# Designing a minibinder against a Rhodoblastus HTH cro/C1-type domain-containing protein

Target sequence: MHALNSIDVQVGTCLRKMRFQRGWFVHTLAKAIGVTSARLLEFESGETRIEPRIMSEMCRALGVPPSAFFAWIPNGSMNATPARHKLDAA

Starting binder: MTKEELLRLIDKDLREFLEEVEKIKRENPGFSEESVRFFKLAAEEYMRSLRKKVKKRPVEEVLGMLNIFINNAMQYLKAYGESLR

The two are predicted to dock like this:
């Protein structure tokens, strides 16, 4: 068992939010992209890395650009942007 | 930071990201052309949108969007490349 990677958790959270925004159930998106509902839940939790091929299918199904997976702003509130090299941000 | 400096930073970050994509592709036989296209499309489209926003939005807002994207995308790219080793 491996500890969760924060980027996978962030990407998975972003995926779940985009699915909710679309109004889709887990099984709806899973069917649209050709994966099981169980695997989709793993993606949304960050337990499994979403490879680029699957990300592309998610973008097609959800109608979002690829950048949506990386431009996510935590909590949707105005936040200080992480400094590129600030140690106090760690 | 001026808008002109931010435009140059956007271009620099894009160039560095694309160079990293090519480097990881060279180092990892499992890094497919499809993956290359995905990462390039994501970065090129987003940076293009940021350049447009620089004209109409506060510099700090666009800088924040740039830093969020490039940090997340670079981290994901490197993590994906490591998983292929």
């Amino acid at each position: 068992m491996h500890a969760l990677n924060s980027i996978d958790v962030q990407v998975g959270t972003c995926l779940r939010k985009m699915r909710f925004q679309r109004g889709w159930f887990v099984h709806t998106l899973a069917k649209a992209i050709g994966v099981t509902s169980a695997r989709l839940l793993e993606f949304e939790s960050g337990e499994t890395r979403i490879e680029p091929r699957i990300m592309s299918e998610m973008c097609r199904a959800l109608g979002v650009p690829p950048s949506a997976f990386f431009a996510w702003i935590p909590n949707g509130s105005m936040n200080a942007t992480p400094a590129r090299h600030k140690l106090d941000a760690a | 930071m001026t808008k002109e400096e931010l435009l140059r930073l956007i271009d620099k970050d894009l160039r560095e990201f694309l160079e990293e994509v090519e480097k990881i592709k060279r180092e990892n036989p499992g890094f497919s052309e499809e993956s290359v296209r995905f990462f390039k499309l994501a970065a090129e489209e987003y940076m293009r949108s940021l350049r447009k926003k620089v004209k109409k939005r506060p510099v700090e807002e666009v800088l924040g969007m740039l830093n969020i994207f490039i940090n997340n995308a670079m981290q994901y790219l490197k993590a994906y490349g490591e998983s292929l080793r």

All structures and binding outcomes here were computed, not measured.

## The edges of the interface

With S to L at position 35, in helix 2, the binder was expected to bind less tightly than the starting design. Both side chains rested against target P52, so the larger one found no new partner. Binder Y76 gained P52, but F38 lost target F70 and Y80 lost R49, suggesting that the bulk disturbed nearby packing.

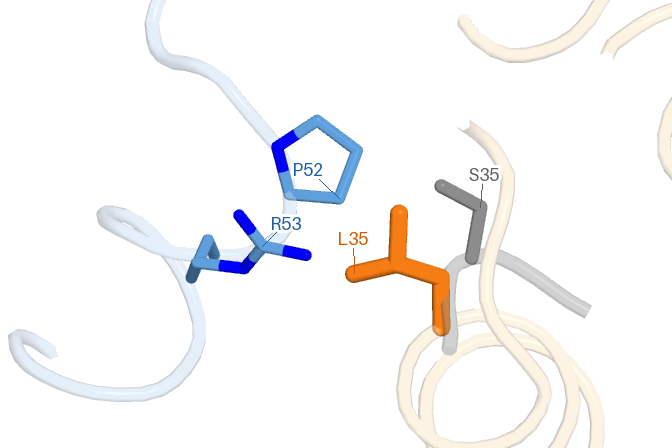
S to L at position 35 is shown near P52 and R53, with the old side chain gray, the new one orange and target residues blue. The close-ups each come from a single predicted structure, whose polar contacts are dashed; the description keeps to bonds found in a majority of the models.

The binder with I to N at position 68, in helix 3, was predicted to bind more avidly than the starting design. Isoleucine had lain against target A71 and I73. Asparagine kept I73 and hydrogen-bonded to the backbone of A71 and W72, while binder A42 reached F70. An amide probably suited this loop's exposed backbone. This design became the current lead.

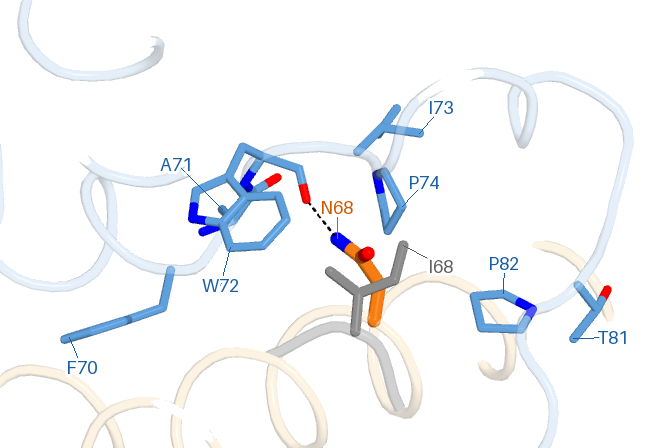
I to N at position 68 is shown beside target A71, W72 and I73.

Our model estimated that E to D at position 34, in helix 2, left binding about the same. The shorter acid lost glutamate's contact with target R53, which apparently contributed little. The current lead stayed.

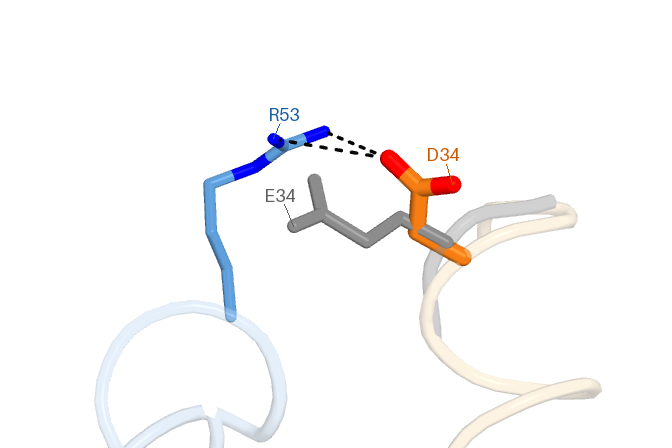
E to D at position 34 is shown with target R53.

With G to S at position 30, N to D at 67 and Q to R at 75, the binder was expected to bind about as tightly as the current lead. Loop position 30 had no steady target contact either way. In helix 3, D67 turned a hydrogen bond with target R84 into a salt bridge, and R75 added hydrogen bonds to S6 and Q10 while still touching I7. The contacts did not explain the lack of gain, and none of these substitutions was kept.

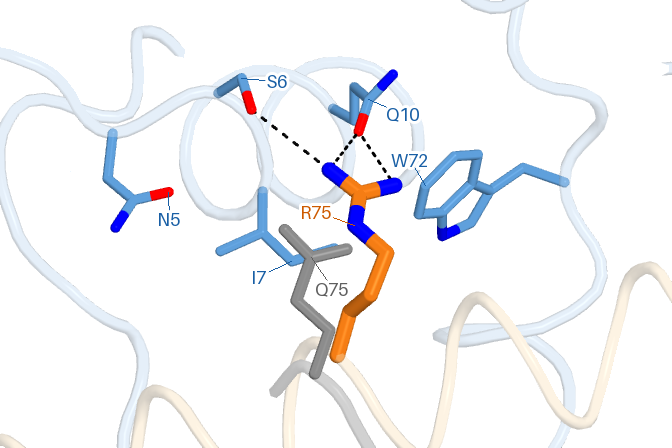
Q to R at position 75 is shown near target S6, I7 and Q10.

## Around target F70 and P52

The design with L to V at position 41, N to I at 68 and F to L at 69 was predicted to bind far less avidly than the current lead. In helix 2, valine no longer reached target P66. In helix 3, I68 gave up the backbone hydrogen bonds, although L69 still met S67 and F70 and added A71. The pose shifted, and binder F38 and A42 both lost F70. No single substitution could be blamed.

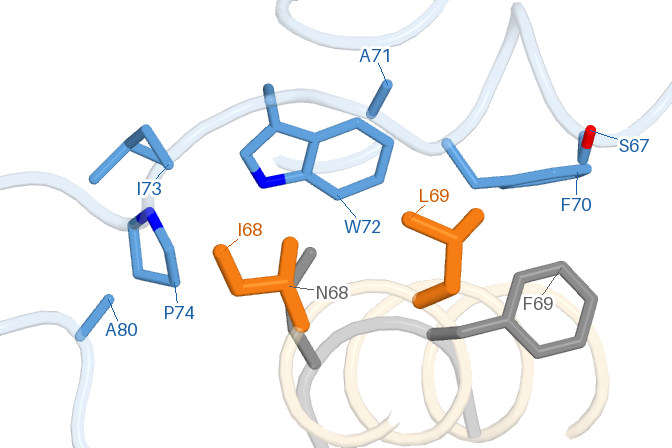
N to I at position 68 and F to L at 69 are shown with target S67 and F70 through I73.

Our model estimated that F to M at position 69 diminished binding. Methionine touched target S67 and F70 as phenylalanine had, but binder A42 lost F70 and Y46 lost A71. A flexible chain probably supported the surrounding packing less well than a rigid ring.

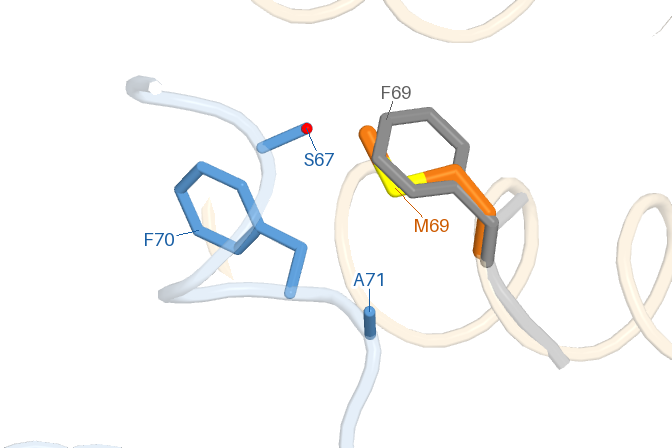
F to M at position 69 is shown against target S67, F70 and A71.

With E to R at position 19, M to Q at 65 and Q to R at 75, the binder was expected to bind more tightly. Positions 19, in helix 1, and 65, in helix 3, had no steady target contact before or after. R75 again hydrogen-bonded to target S6 and Q10, but it had also been in a design with no predicted gain, so the credit belonged to the set. All three were carried forward in the current lead.

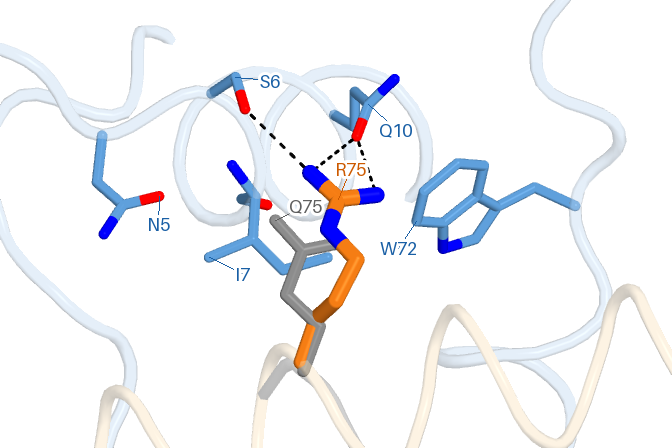
Q to R at position 75 is shown with target S6, I7 and Q10.

The binder with F to L at position 39, in helix 2, was predicted to bind more avidly than the current lead, and replaced it. Phenylalanine had touched only target P52, whereas leucine also reached F70. Binder F38 traded F70 for C59, F69 gained A71 and Y76 gained P52. The smaller hydrophobic side chain seemed to let its neighbors settle more closely.

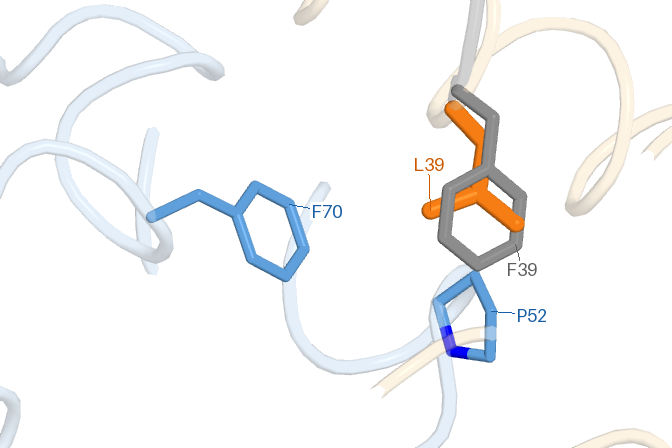
F to L at position 39 is shown with target P52 and F70.

Our model estimated that L to G at position 39, A to M at 42 and R to K at 75 together weakened binding. Glycine lost target P52 and F70, and lysine kept I7 without arginine's hydrogen bonds. M42, in helix 2, added S67 to alanine's contacts with P66 and F70, but binder E34, S35 and F38 lost R53, P52 and S56, respectively. Helix 2 may have loosened at that end.

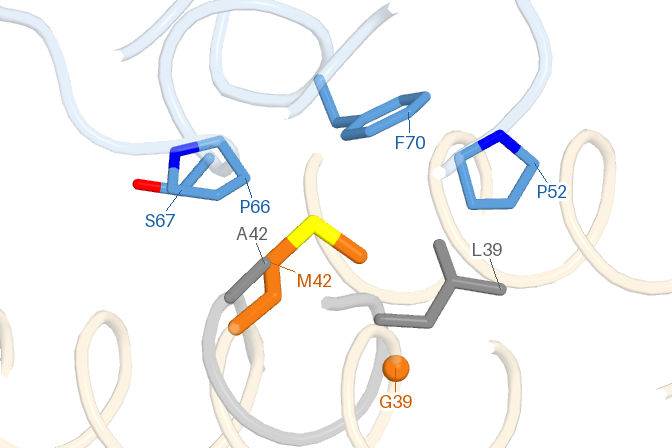
L to G at position 39 and A to M at 42 are shown near target P52, P66, S67 and F70.

With F to H at position 69, the binder was expected to bind far less tightly. Histidine kept target S67 and F70 but lost A71, as did binder Y46, and binder S83 lost its hydrogen bond to R49. A smaller, polar ring was probably a poor match for this largely nonpolar patch.

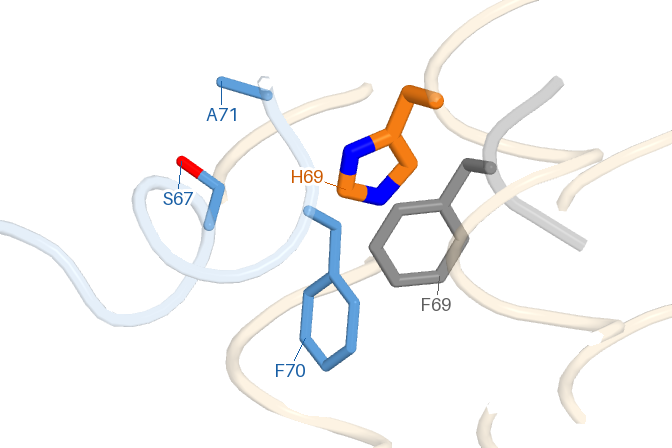
F to H at position 69 is shown beside target S67, F70 and A71.

## Target R53 and the F70 to I73 stretch

The binder with E to Q at position 34 was predicted to bind about as avidly as the current lead, which was retained. Glutamine lay against target R53 as glutamate had, suggesting that the negative charge mattered little.

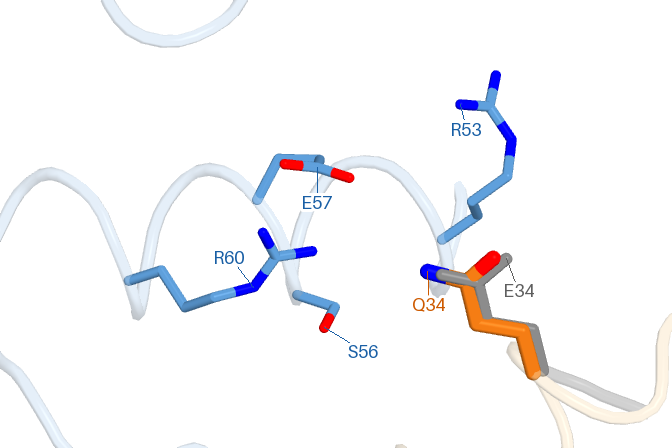
E to Q at position 34 is shown near target R53, S56 and E57.

Our model estimated that N to Q at position 68 made little difference to binding. The longer amide preserved the hydrogen bond to the backbone of target W72 and also touched I73. Either amide appeared to serve, and asparagine stayed.

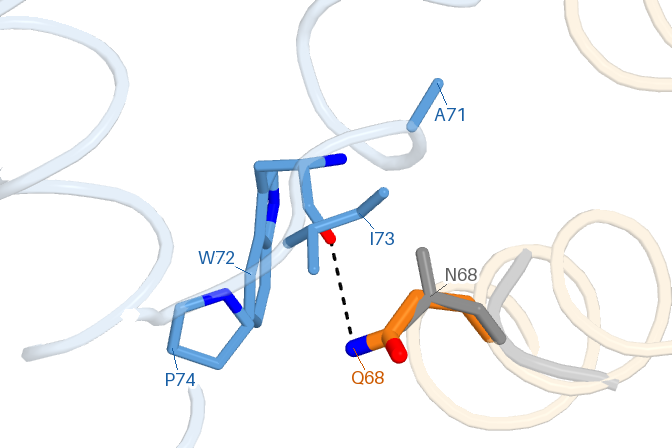
N to Q at position 68 is shown beside target W72 and I73.

With A to K at position 73, in helix 3, the binder was expected to bind far less tightly. Alanine had sat against target F70, and with lysine the model could not place the binder reliably. There was probably no room for a long, charged side chain.

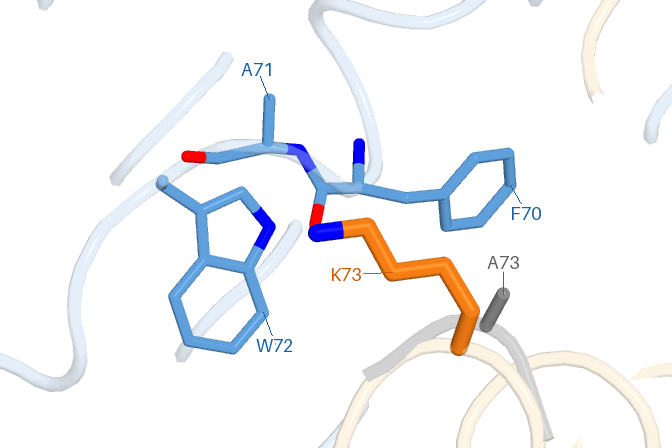
A to K at position 73 is shown near target F70, A71 and W72, with the variant laid onto the earlier pose.

The design with F to L at position 69 alone was predicted to bind far less avidly than the current lead. Leucine kept target F70 but lost S67 and A71. The pose shifted, separating binder L39 and A42 from F70, and L41 from P66. Hydrophobicity without phenylalanine's shape was apparently insufficient.

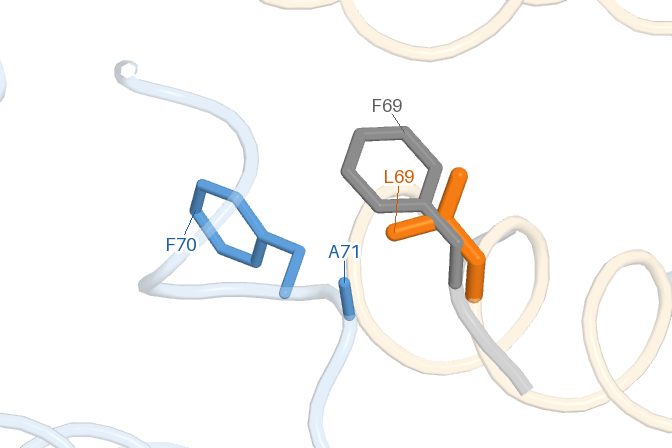
F to L at position 69 is shown with target F70 and A71, with the old binder laid onto the new pose.

Our model estimated that E to N at position 34 left binding essentially unchanged, and it was not kept. Like aspartate, asparagine lost target R53, again suggesting a dispensable contact.

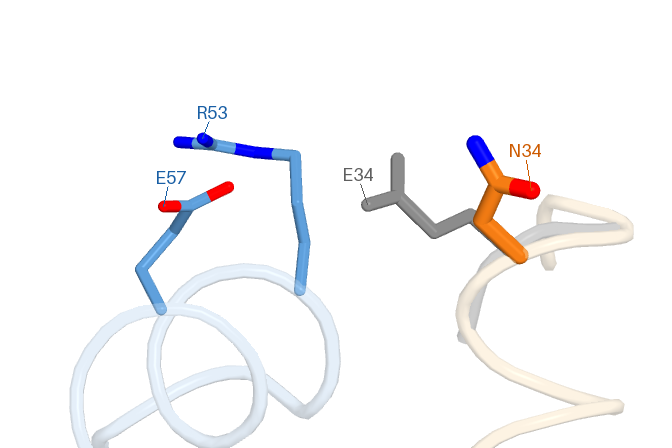
E to N at position 34 is shown near target R53 and E57.

With A to E at position 73, the binder was expected to bind far less tightly. It adopted a different pose, in which E73 left target F70, formed a salt bridge with target R19, touched F25 and hydrogen-bonded to the V26 backbone. As with lysine, the original site seemed unable to hold a larger, charged residue.

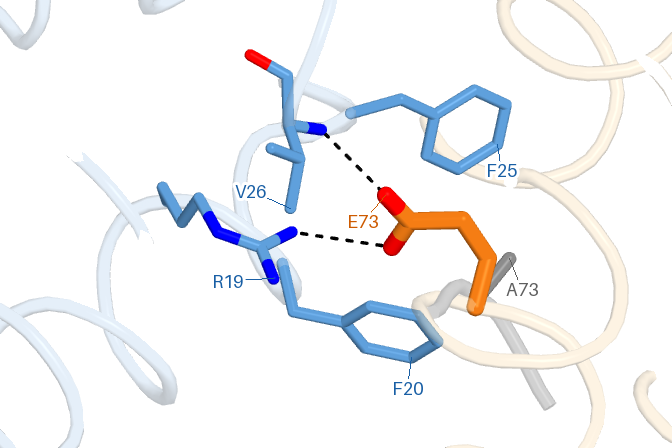
A to E at position 73 is shown with target R19, F25 and V26, with the old binder laid onto the new pose.

## Along helices 2 and 3

The binder with S to D at position 35, N to E at 68 and R to E at 75 was predicted to bind far less avidly than the current lead. D35 kept target P52 and added a hydrogen bond to the R53 backbone. E68 hydrogen-bonded to W72, but no longer to its backbone, and E75 lost S6 and Q10. Binder A42 lost F70 and F69 lost A71. New contacts near the target's C terminus, including a salt bridge from binder D13 to R84, apparently could not compensate.

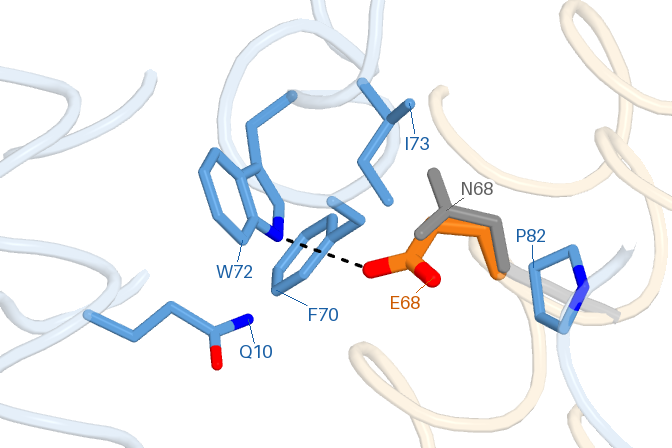
N to E at position 68 is shown near target W72 and I73, with the old binder laid onto the new pose.

Our model estimated that N to R at position 72, A to I at 79 and Y to I at 80, all in helix 3, greatly diminished binding. N72 had hydrogen-bonded to the backbone of target F70 and W72, whereas arginine bonded to that of I73. I79 added packing against I7 and R49, but I80 kept only P52, losing R49 and E51. The pose shifted and binder N68 lost its W72 hydrogen bond, so the set probably upset the fit along the loop.

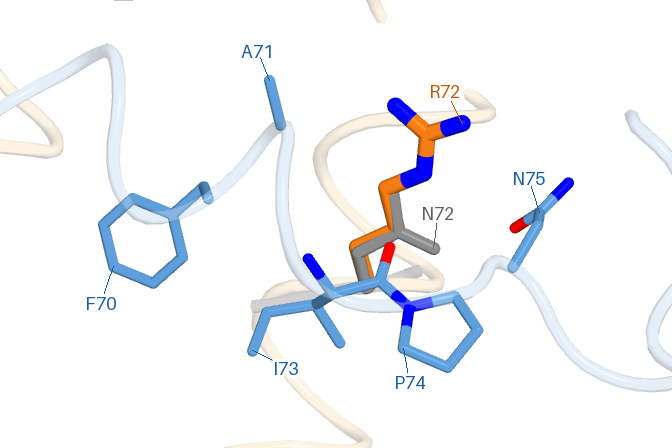
N to R at position 72 is shown near target F70, I73 and N75, with the old binder laid onto the new pose.

With F to P at position 38, A to M at 42 and E to R at 45, all in helix 2, the binder was expected to bind far less tightly. F38 had covered target P52, M55, S56, C59 and P66, while proline only grazed S56 and may have distorted the helix. M42 again added S67, but R45 lost glutamate's hydrogen bond to that residue. Binder E34, S35 and L39 also lost contacts, though the substitutions' separate effects remained unresolved.

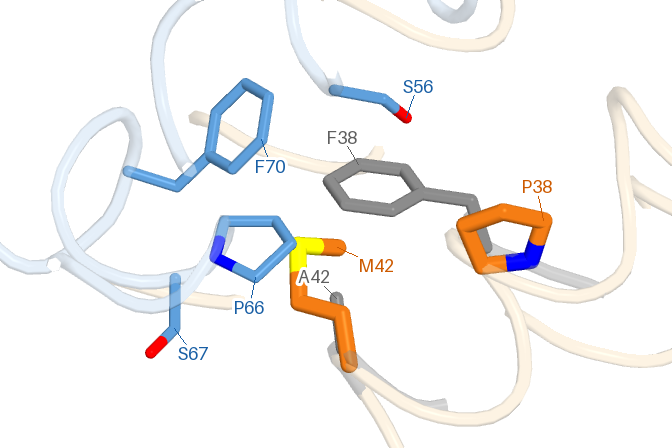
F to P at position 38 and A to M at 42 are shown near target S56, P66, S67 and F70, with the old binder laid onto the new pose.

## What the target wants from a binder

The best design overall carried E to R at position 19, F to L at 39, M to Q at 65, I to N at 68 and Q to R at 75. It was predicted to bind far more tightly than the starting design, with a confidently modelled interface.

Final binder: MTKEELLRLIDKDLREFLREVEKIKRENPGFSEESVRFLKLAAEEYMRSLRKKVKKRPVEEVLGQLNNFINNAMRYLKAYGESLR

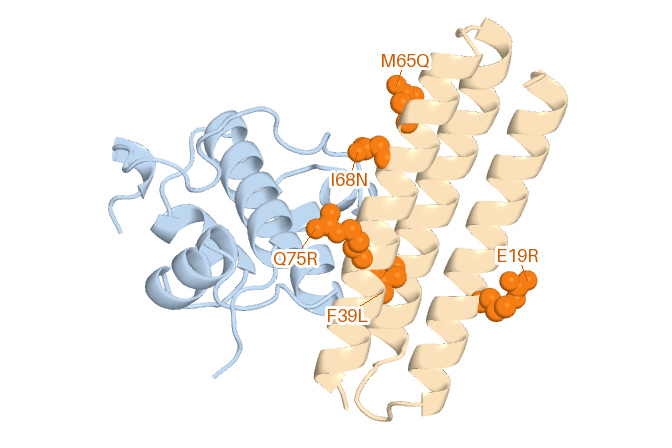
The final complex is shown with the target pale blue, the binder pale orange and the side chains that differ from the start as orange spheres.

The predictions favored close nonpolar packing from helices 2 and 3 over target P52, P66 and F70. At binder position 39 they preferred leucine to phenylalanine, at 69 phenylalanine to methionine, histidine or leucine, and at 73 alanine to larger, charged residues. F38, L41, A42, Y46, Y76 and Y80 completed this surface, although none was varied alone.

Around that core, the predictions favored an amide at binder position 68 to meet the target's W72 backbone. N72 bonded to the same stretch and R75 reached S6 and Q10, but their individual value was not isolated. Position 34 tolerated every polar residue tried, while 35 did better with serine than leucine. The predictions argued against crowding position 73, replacing the F69 ring, or accepting new peripheral contacts at the cost of packing around target F70.